A protein surface that mixes hydrocarbon with charge poses a double problem: a partner must cover the nonpolar side chains while accommodating the charged groups between them. The RiboL-PSP-HEPN domain-containing protein of Bowmanella pacifica presented such a site, largely helical, to a 66-residue minibinder that met it with two helices. Nothing was measured experimentally; all structures and binding effects were computed.

Target sequence: MYEAAESNEMAYLSLWAVLEKGLKIIEVVRKREELYEQVCAWKDYLDGQNNKQPSAIKSFSLQEPEKIPDVKVISGYMGGLPVVTEIMNTQSKNGSTKWRDRRNRIAHQAAPFGSNEKYEEFRDKICTGIDEMEKAIIDYET

Starting binder: SPEEQLEEYDKVEKDFNEDKKKAKEKYKKLNDATDDPKEKSEIFDDFLKDRQKILKKFAKDIKEVQ

This is the structural model for those sequences.
């Protein structure tokens, strides 16, 4: 995080990266539950609880996705992430939220915040989203 | 055999859950030791990195069972 703390713009991008990493991790856990369901079906069959032989356990990737998952899908899986969704949703005005638009302008156009007060406003929103995500991951054992 | 495969899945699942528990305990200890929001954010990022490693190990172990 040292590089992220050298300027307000880099710190903001680093906080966004935390949200993105969290979404990717949750997506892997969501996909893992399909494997768990297949394992449970086989256990039931072998224990005599079900006479129909299940399909073979499918091999599928549990790798972290390269693209950022849809925040609405992840939010639904976690029982609701309203602040994270507000920050990251692509369905707002012009396809971006103001927090996503700021992230994109910093990353692609090197556009500064213009003031510490503006940075702190945007930082505080992202940090609230991070706190929401942290609680969800910890409470639901993802 | 399916029975052997299920036993291996159970072992991998057990190891995965233990790794998650250890990472959570480490995270809580570090997070509780500071009131600085910047440090808390960095500690959470490290927790996510730990979770990534745990998930990569889980994925590797599952592939070997299959």
């Amino acid at each position: 995080m040292y590089e992220a703390a050298e300027s307000n713009e880099m710190a903001y991008l680093s906080l966004w990266a935390v949200l993105e990493k969290g979404l990717k991790i949750i997506e892997v856990v969501r996909k893992r539950e399909e494997l768990y369901e297949q394992v449970c079906a086989w256990k039931d069959y072998l224990d005599g609880q079900n006479n129909k032989q299940p399909s073979a356990i499918k091999s599928f990737s549990l790798q972290e996705p390269e693209k950022i998952p849809d925040v609405k899908v992840i939010s639904g899986y976690m029982g609701g992430l309203p602040v994270v969704t507000e920050i990251m949703n692509t369905q707002s005005k012009n396809g971006s939220t103001k927090w996503r638009d700021r992230r994109n302008r910093i990353a692609h156009q090197a556009a500064p915040f213009g003031s510490n007060e503006k940075y702190e406003e945007f930082r505080d929103k992202i940090c609230t989203g991070i706190d929401e995500m942290e609680k969800a991951i910890i409470d639901y054992e993802t | 055999s399916p029975e052997e495969q299920l036993e291996e899945y159970d072992k991998v699942e057990k190891d995965f859950n233990e790794d998650k528990k250890k990472a959570k305990e480490k995270y809580k200890k570090l997070n509780d030791a500071t009131d600085d929001p910047k440090e808390k954010s960095e500690i959470f990022d490290d927790f996510l990195k730990d979770r990534q490693k745990i998930l990569k190990k889980f994925a590797k172990d599952i592939k070997e069972v299959q």

Each variant was made from the working design, the best so far, and compared with it. The starting binder held that role first.

For binding to the target, A59L was predicted to be strongly detrimental. Ala59, on the binder's second helix, had rested against target Leu62, and with leucine there the complex had no reliable pose. The snug contact may have left no room for a larger side chain.

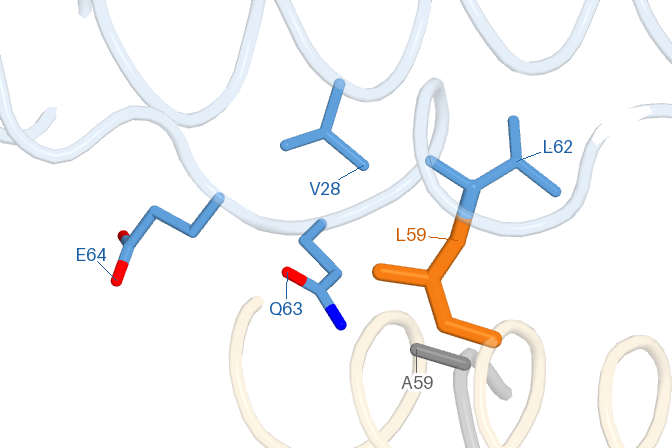
A59L beside target Val28, Leu62, Gln63 and Glu64, with the old side chain gray, the new orange and target residues blue. Throughout, dashed lines are the polar contacts of just the one model drawn; the discussion ignores those that don't recur across predictions.

Computed ranking placed K20R far below the working design. Lys20, on the first helix, had donated a hydrogen bond to the backbone of target Glu141. Arginine preserved the charge but ended in a broad, flat group, possibly a poor geometric substitute. No dependable pose remained to test that idea.

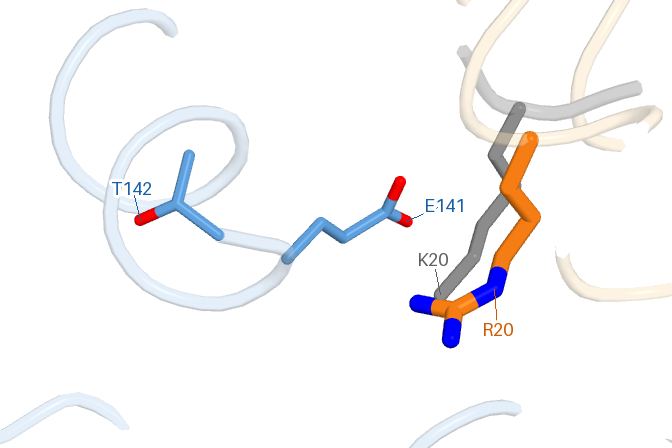
K20R beside target Glu141 and Thr142.

The predicted effect of L48I/Q52D was highly unfavorable. On the second helix, Leu48 had covered target Lys21, Gly22 and Ile25, while Gln52 lay against Lys21 and Ile25 and hydrogen-bonded to Glu64. One mutation moved a branch toward the backbone and the other put a short acid near Glu64. The pose became uncertain, and the blame could not be divided.

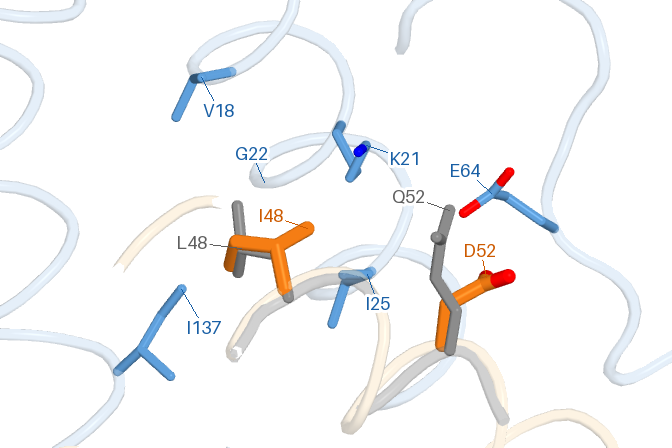
L48I/Q52D laid onto the earlier pose, with target Lys21, Gly22, Ile25 and Glu64.

Q52E alone was also predicted to be severely detrimental, leaving no credible pose. Glutamate had nearly the shape of glutamine but could not donate a hydrogen bond to target Glu64 and would probably repel it. The same objection applied to the preceding aspartate.

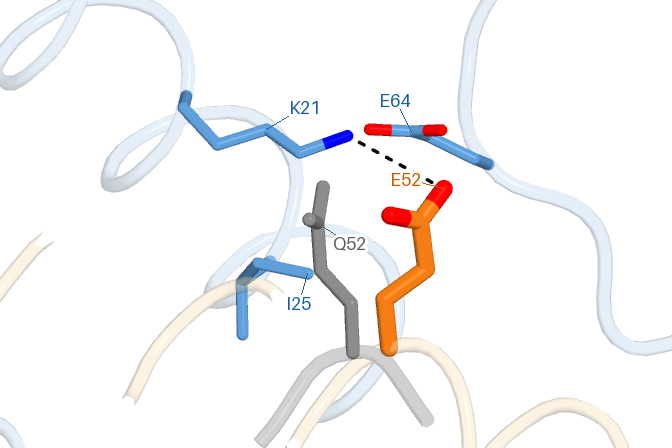
Q52E beside target Lys21, Ile25 and Glu64.

The calculation put E13K/K24I far beneath the working design. Both mutations removed salt bridges from the first helix: Glu13 had paired with target Arg32, and Lys24 with target Glu141 while lying against Ile138. Either loss, or a new positive charge facing Arg32, could have explained why no trustworthy pose emerged.

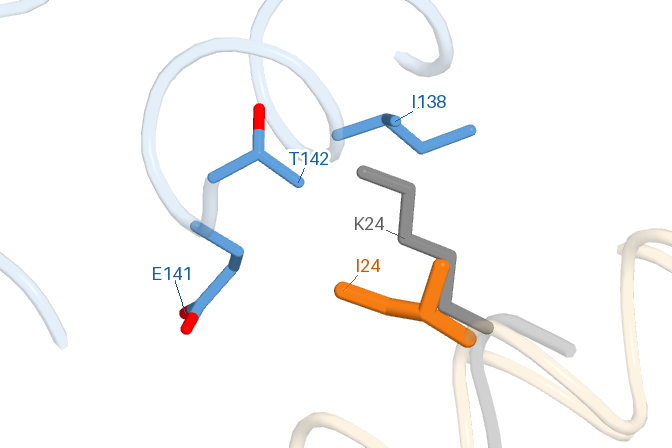
K24I beside target Ile138, Glu141 and Thr142.

L6F had a sharply unfavorable predicted effect. Leu6, early in the first helix, had nestled among target Trp42, Lys43 and Leu46. Phenylalanine gave no well-defined pose, suggesting that a rigid ring fitted this patch less well than a branched aliphatic chain.

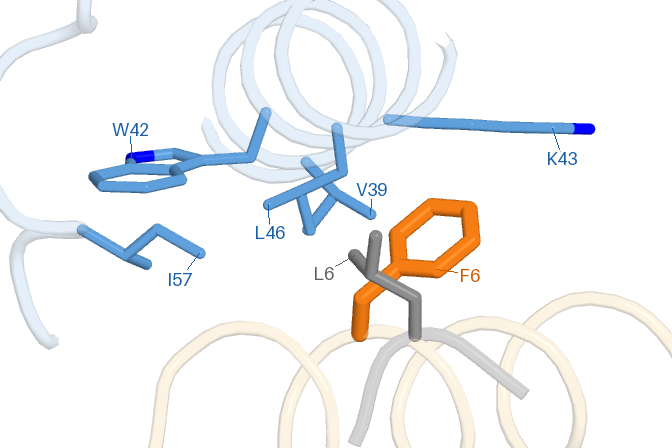
L6F beside target Trp42, Lys43 and Leu46.

For predicted binding, Y9F was detrimental. Tyr9, on the first helix, had touched target Leu35, Val39 and Ile57. In a shifted pose, Phe9 left Leu35 and added Trp42, Lys43 and Leu46, while binder Glu13 lost its salt bridge to Arg32. That loss may have outweighed the new packing, though the contacts did not reveal why the hydroxyl mattered.

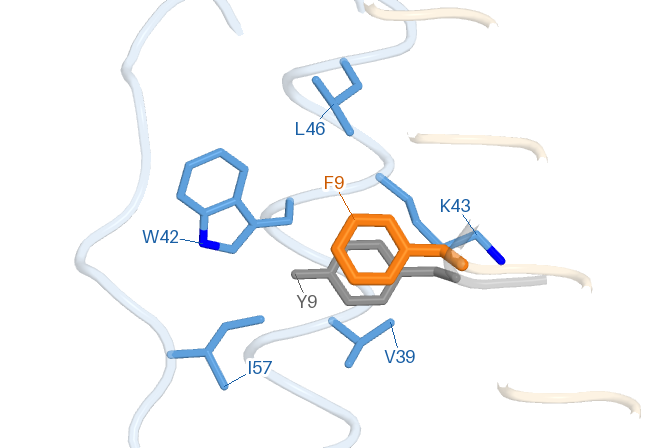
Y9F with the old binder laid onto the new pose, near target Val39, Trp42, Lys43, Leu46 and Ile57.

Modelling placed E13Q below the working design. The amide of Gln13 still hydrogen-bonded to target Arg32, but the salt bridge was gone. With little else changed, the arginine appeared to prefer a charged partner.

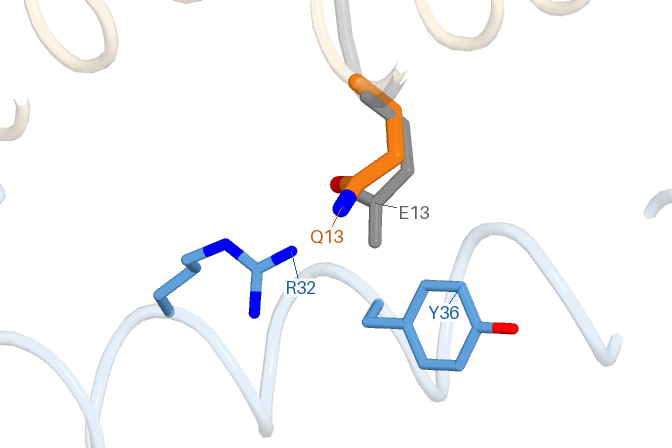
E13Q beside target Arg32 and Tyr36.

The predicted effect of K38E was favorable. Lys38, near the start of the second helix, had made no lasting contact, whereas Glu38 accepted a hydrogen bond from target Tyr119. This apparently outweighed the loss of a bond from binder Gln66 to the backbone of target Lys58. K38E entered the working design.

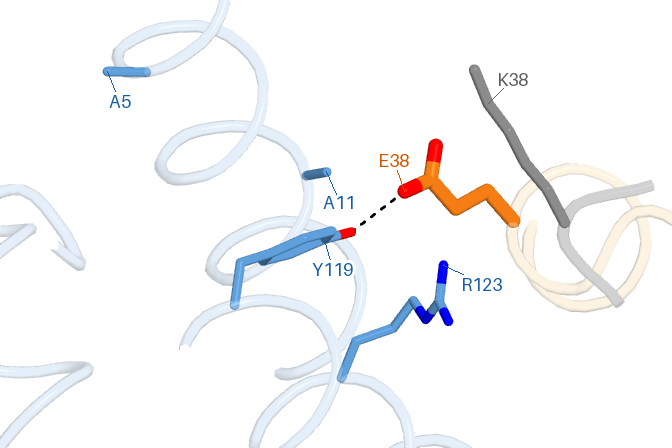
K38E beside target Ala11, Tyr119 and Arg123.

N31K was predicted to be beneficial for binding. Asn31, on the first helix, had only grazed target Glu134, and the longer, positive lysine formed a salt bridge with it, the likely source of the gain. Binder Leu6 meanwhile traded target Leu46 for Val39. N31K was retained alongside K38E.

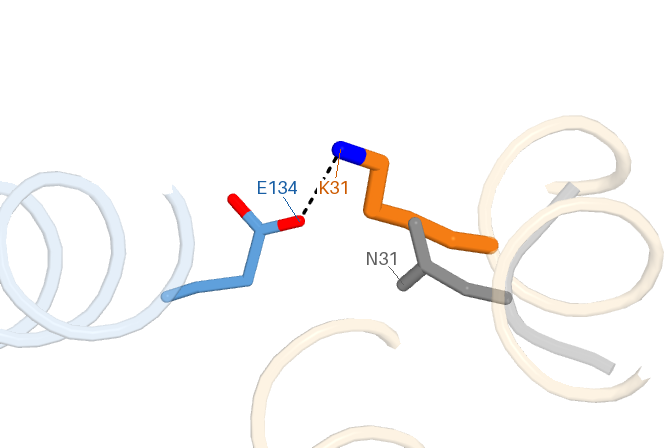
N31K beside target Glu134.

Computed ranking put R51E below this new working design. Arg51, on the second helix, had lain against target Ile25 and hydrogen-bonded to the backbone of Thr142. The shorter glutamate scarcely reached Ile25 and found no polar partner, and the bridge from binder Lys24 to target Glu141 also disappeared.

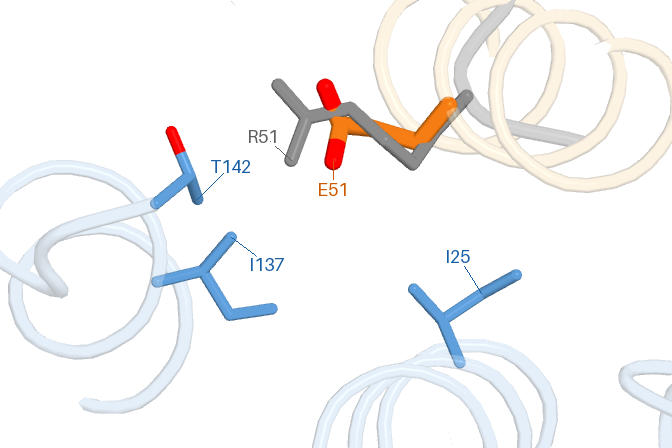
R51E beside target Ile25, Ile137 and Thr142.

The predicted effect of K24R/L55F was about neutral. Arg24 kept the contacts with target Ile138 and Glu141 and added Thr142; Phe55, on the second helix, kept Val28 and Val29 and added Arg32. Binder Arg51 gained a bridge to Glu141, but Lys20 lost its bond to that residue's backbone and Tyr9 left target Leu35. Gains and losses seemingly cancelled, and neither mutation was kept.

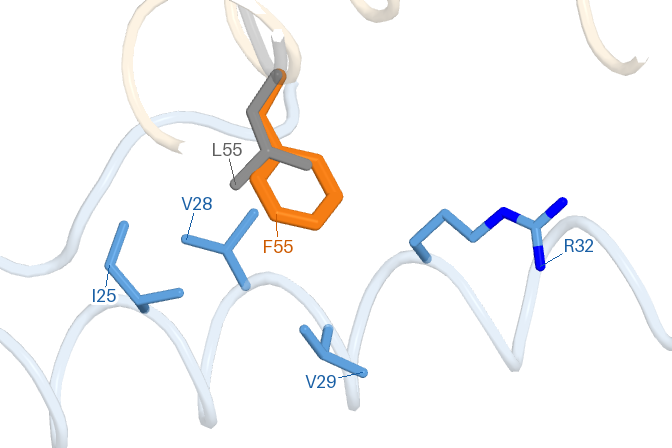
L55F beside target Val28, Val29 and Arg32.

For binding, E13V was predicted to be strongly detrimental. Valine packed against target Tyr36 but could offer Arg32 neither charge nor a hydrogen bond. As with glutamine, leaving that arginine without an acid was the probable cost.

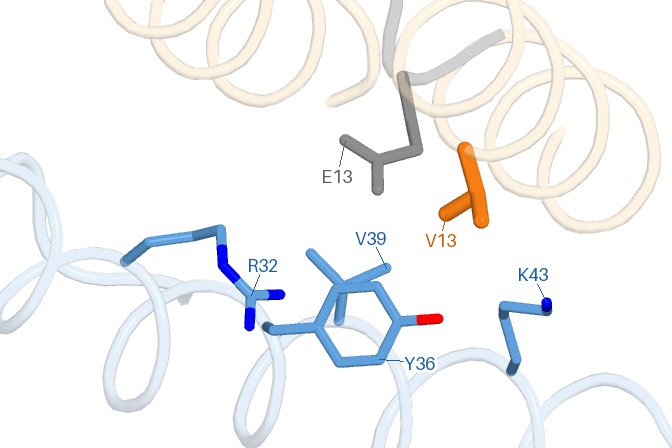
E13V beside target Arg32 and Tyr36.

The calculation placed E13V/R51E above the working design. The pose shifted, and Glu51 now packed against target Val28 and Val29 and formed a salt bridge with Arg32, while Val13 met Tyr36. Each mutation had been unfavorable alone in the same background. Together they apparently passed the task of pairing with Arg32 from the first helix to the second, freeing position 13 for nonpolar contact. Both were carried forward.

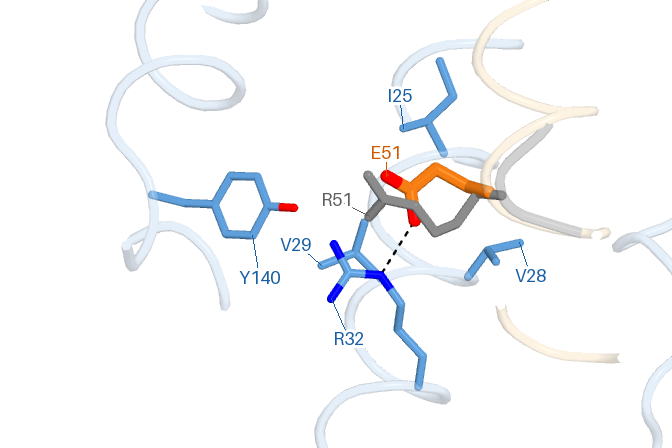
R51E with the old binder laid onto the new pose, near target Val28, Val29 and Arg32.

Y9R had a highly unfavorable predicted effect. In the shifted arrangement, Tyr9 had lain across target Val39, Trp42, Lys43 and Leu46. Arginine gave no reliable pose, plausibly because it brought positive charge to a mostly nonpolar patch that already held a lysine.

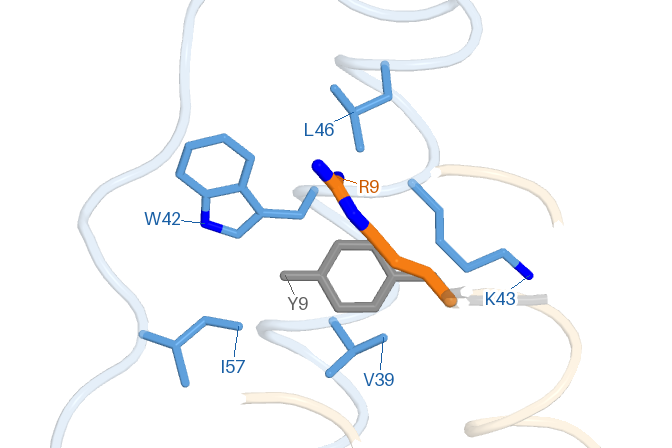
Y9R laid onto the earlier pose, with target Val39, Trp42, Lys43 and Leu46.

K56E was predicted to be severely detrimental to binding. Lys56, on the second helix, had packed against target Leu62, presumably through its methylene groups, and glutamate hardly touched it. Contacts also changed far away: binder Pro37 left target Ala11 and Leu15 for Arg123, and Lys24 lost its bond to the Ile138 backbone. The local loss alone did not readily explain so large a penalty.

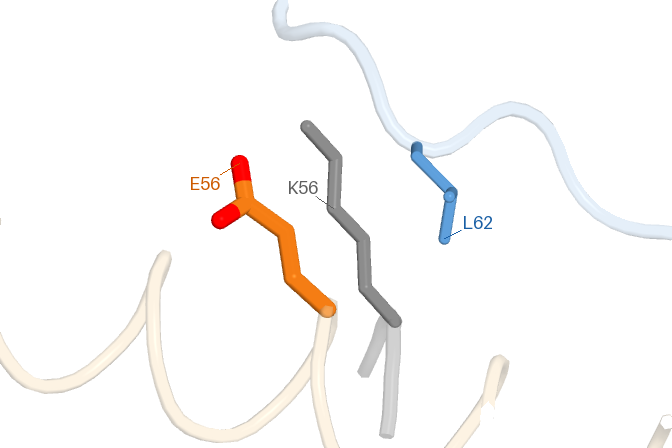
K56E beside target Leu62.

Modelling ranked V13R/F16H below the working design. Arg13 still touched target Tyr36, but His16 offered only a hydrogen bond to Arg32, where Phe16 had packed against both. The pose moved, and binder Gln5 and Leu6 lost target Leu46. Reduced nonpolar cover or added positive charge near Arg32 could have been responsible; neither mutation was tested alone.

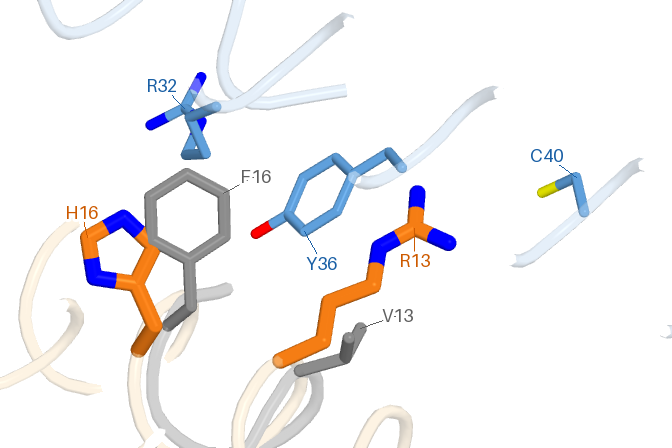
V13R/F16H with the old binder laid onto the new pose, near target Arg32 and Tyr36.

The best design thus carried E13V/N31K/K38E/R51E. It had a confidently modelled interface and was predicted to bind far better than the start.

Final binder: SPEEQLEEYDKVVKDFNEDKKKAKEKYKKLKDATDDPEEKSEIFDDFLKDEQKILKKFAKDIKEVQ

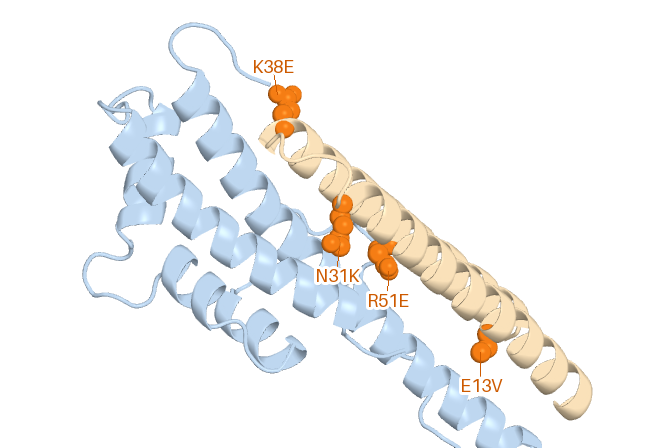
The final complex, with the target pale blue, the binder pale orange and side chains differing from the start as orange spheres.

Above all, the predictions favored an acidic partner for target Arg32, best supplied by binder Glu51 with valine at position 13. Lysine at 31 and glutamate at 38 helped when introduced, although in the final pose Lys31 lay against target Ile138, binder Lys40 paired with Glu134, and Glu38 had no steady contact.

Around these charges, the modelled interface rested on fitted packing. On the first helix, Leu6 and Tyr9 covered the target patch from Val39 to Leu46, and Phe16 met Arg32 and Tyr36. On the second, Phe44, Phe47 and Leu48 surrounded target Ile25, Phe58 and Ile62 covered Leu35 and Val39, and Leu55, Lys56 and a small Ala59 met Leu62. Position 52, beside target Glu64, was best served by a neutral amide. The predictions disfavored extra bulk at binder positions 6 and 59, acids at 52 and 56, arginine at 9 or 20, removal of the Tyr9 hydroxyl, and taking the acid away from Arg32 without supplying another.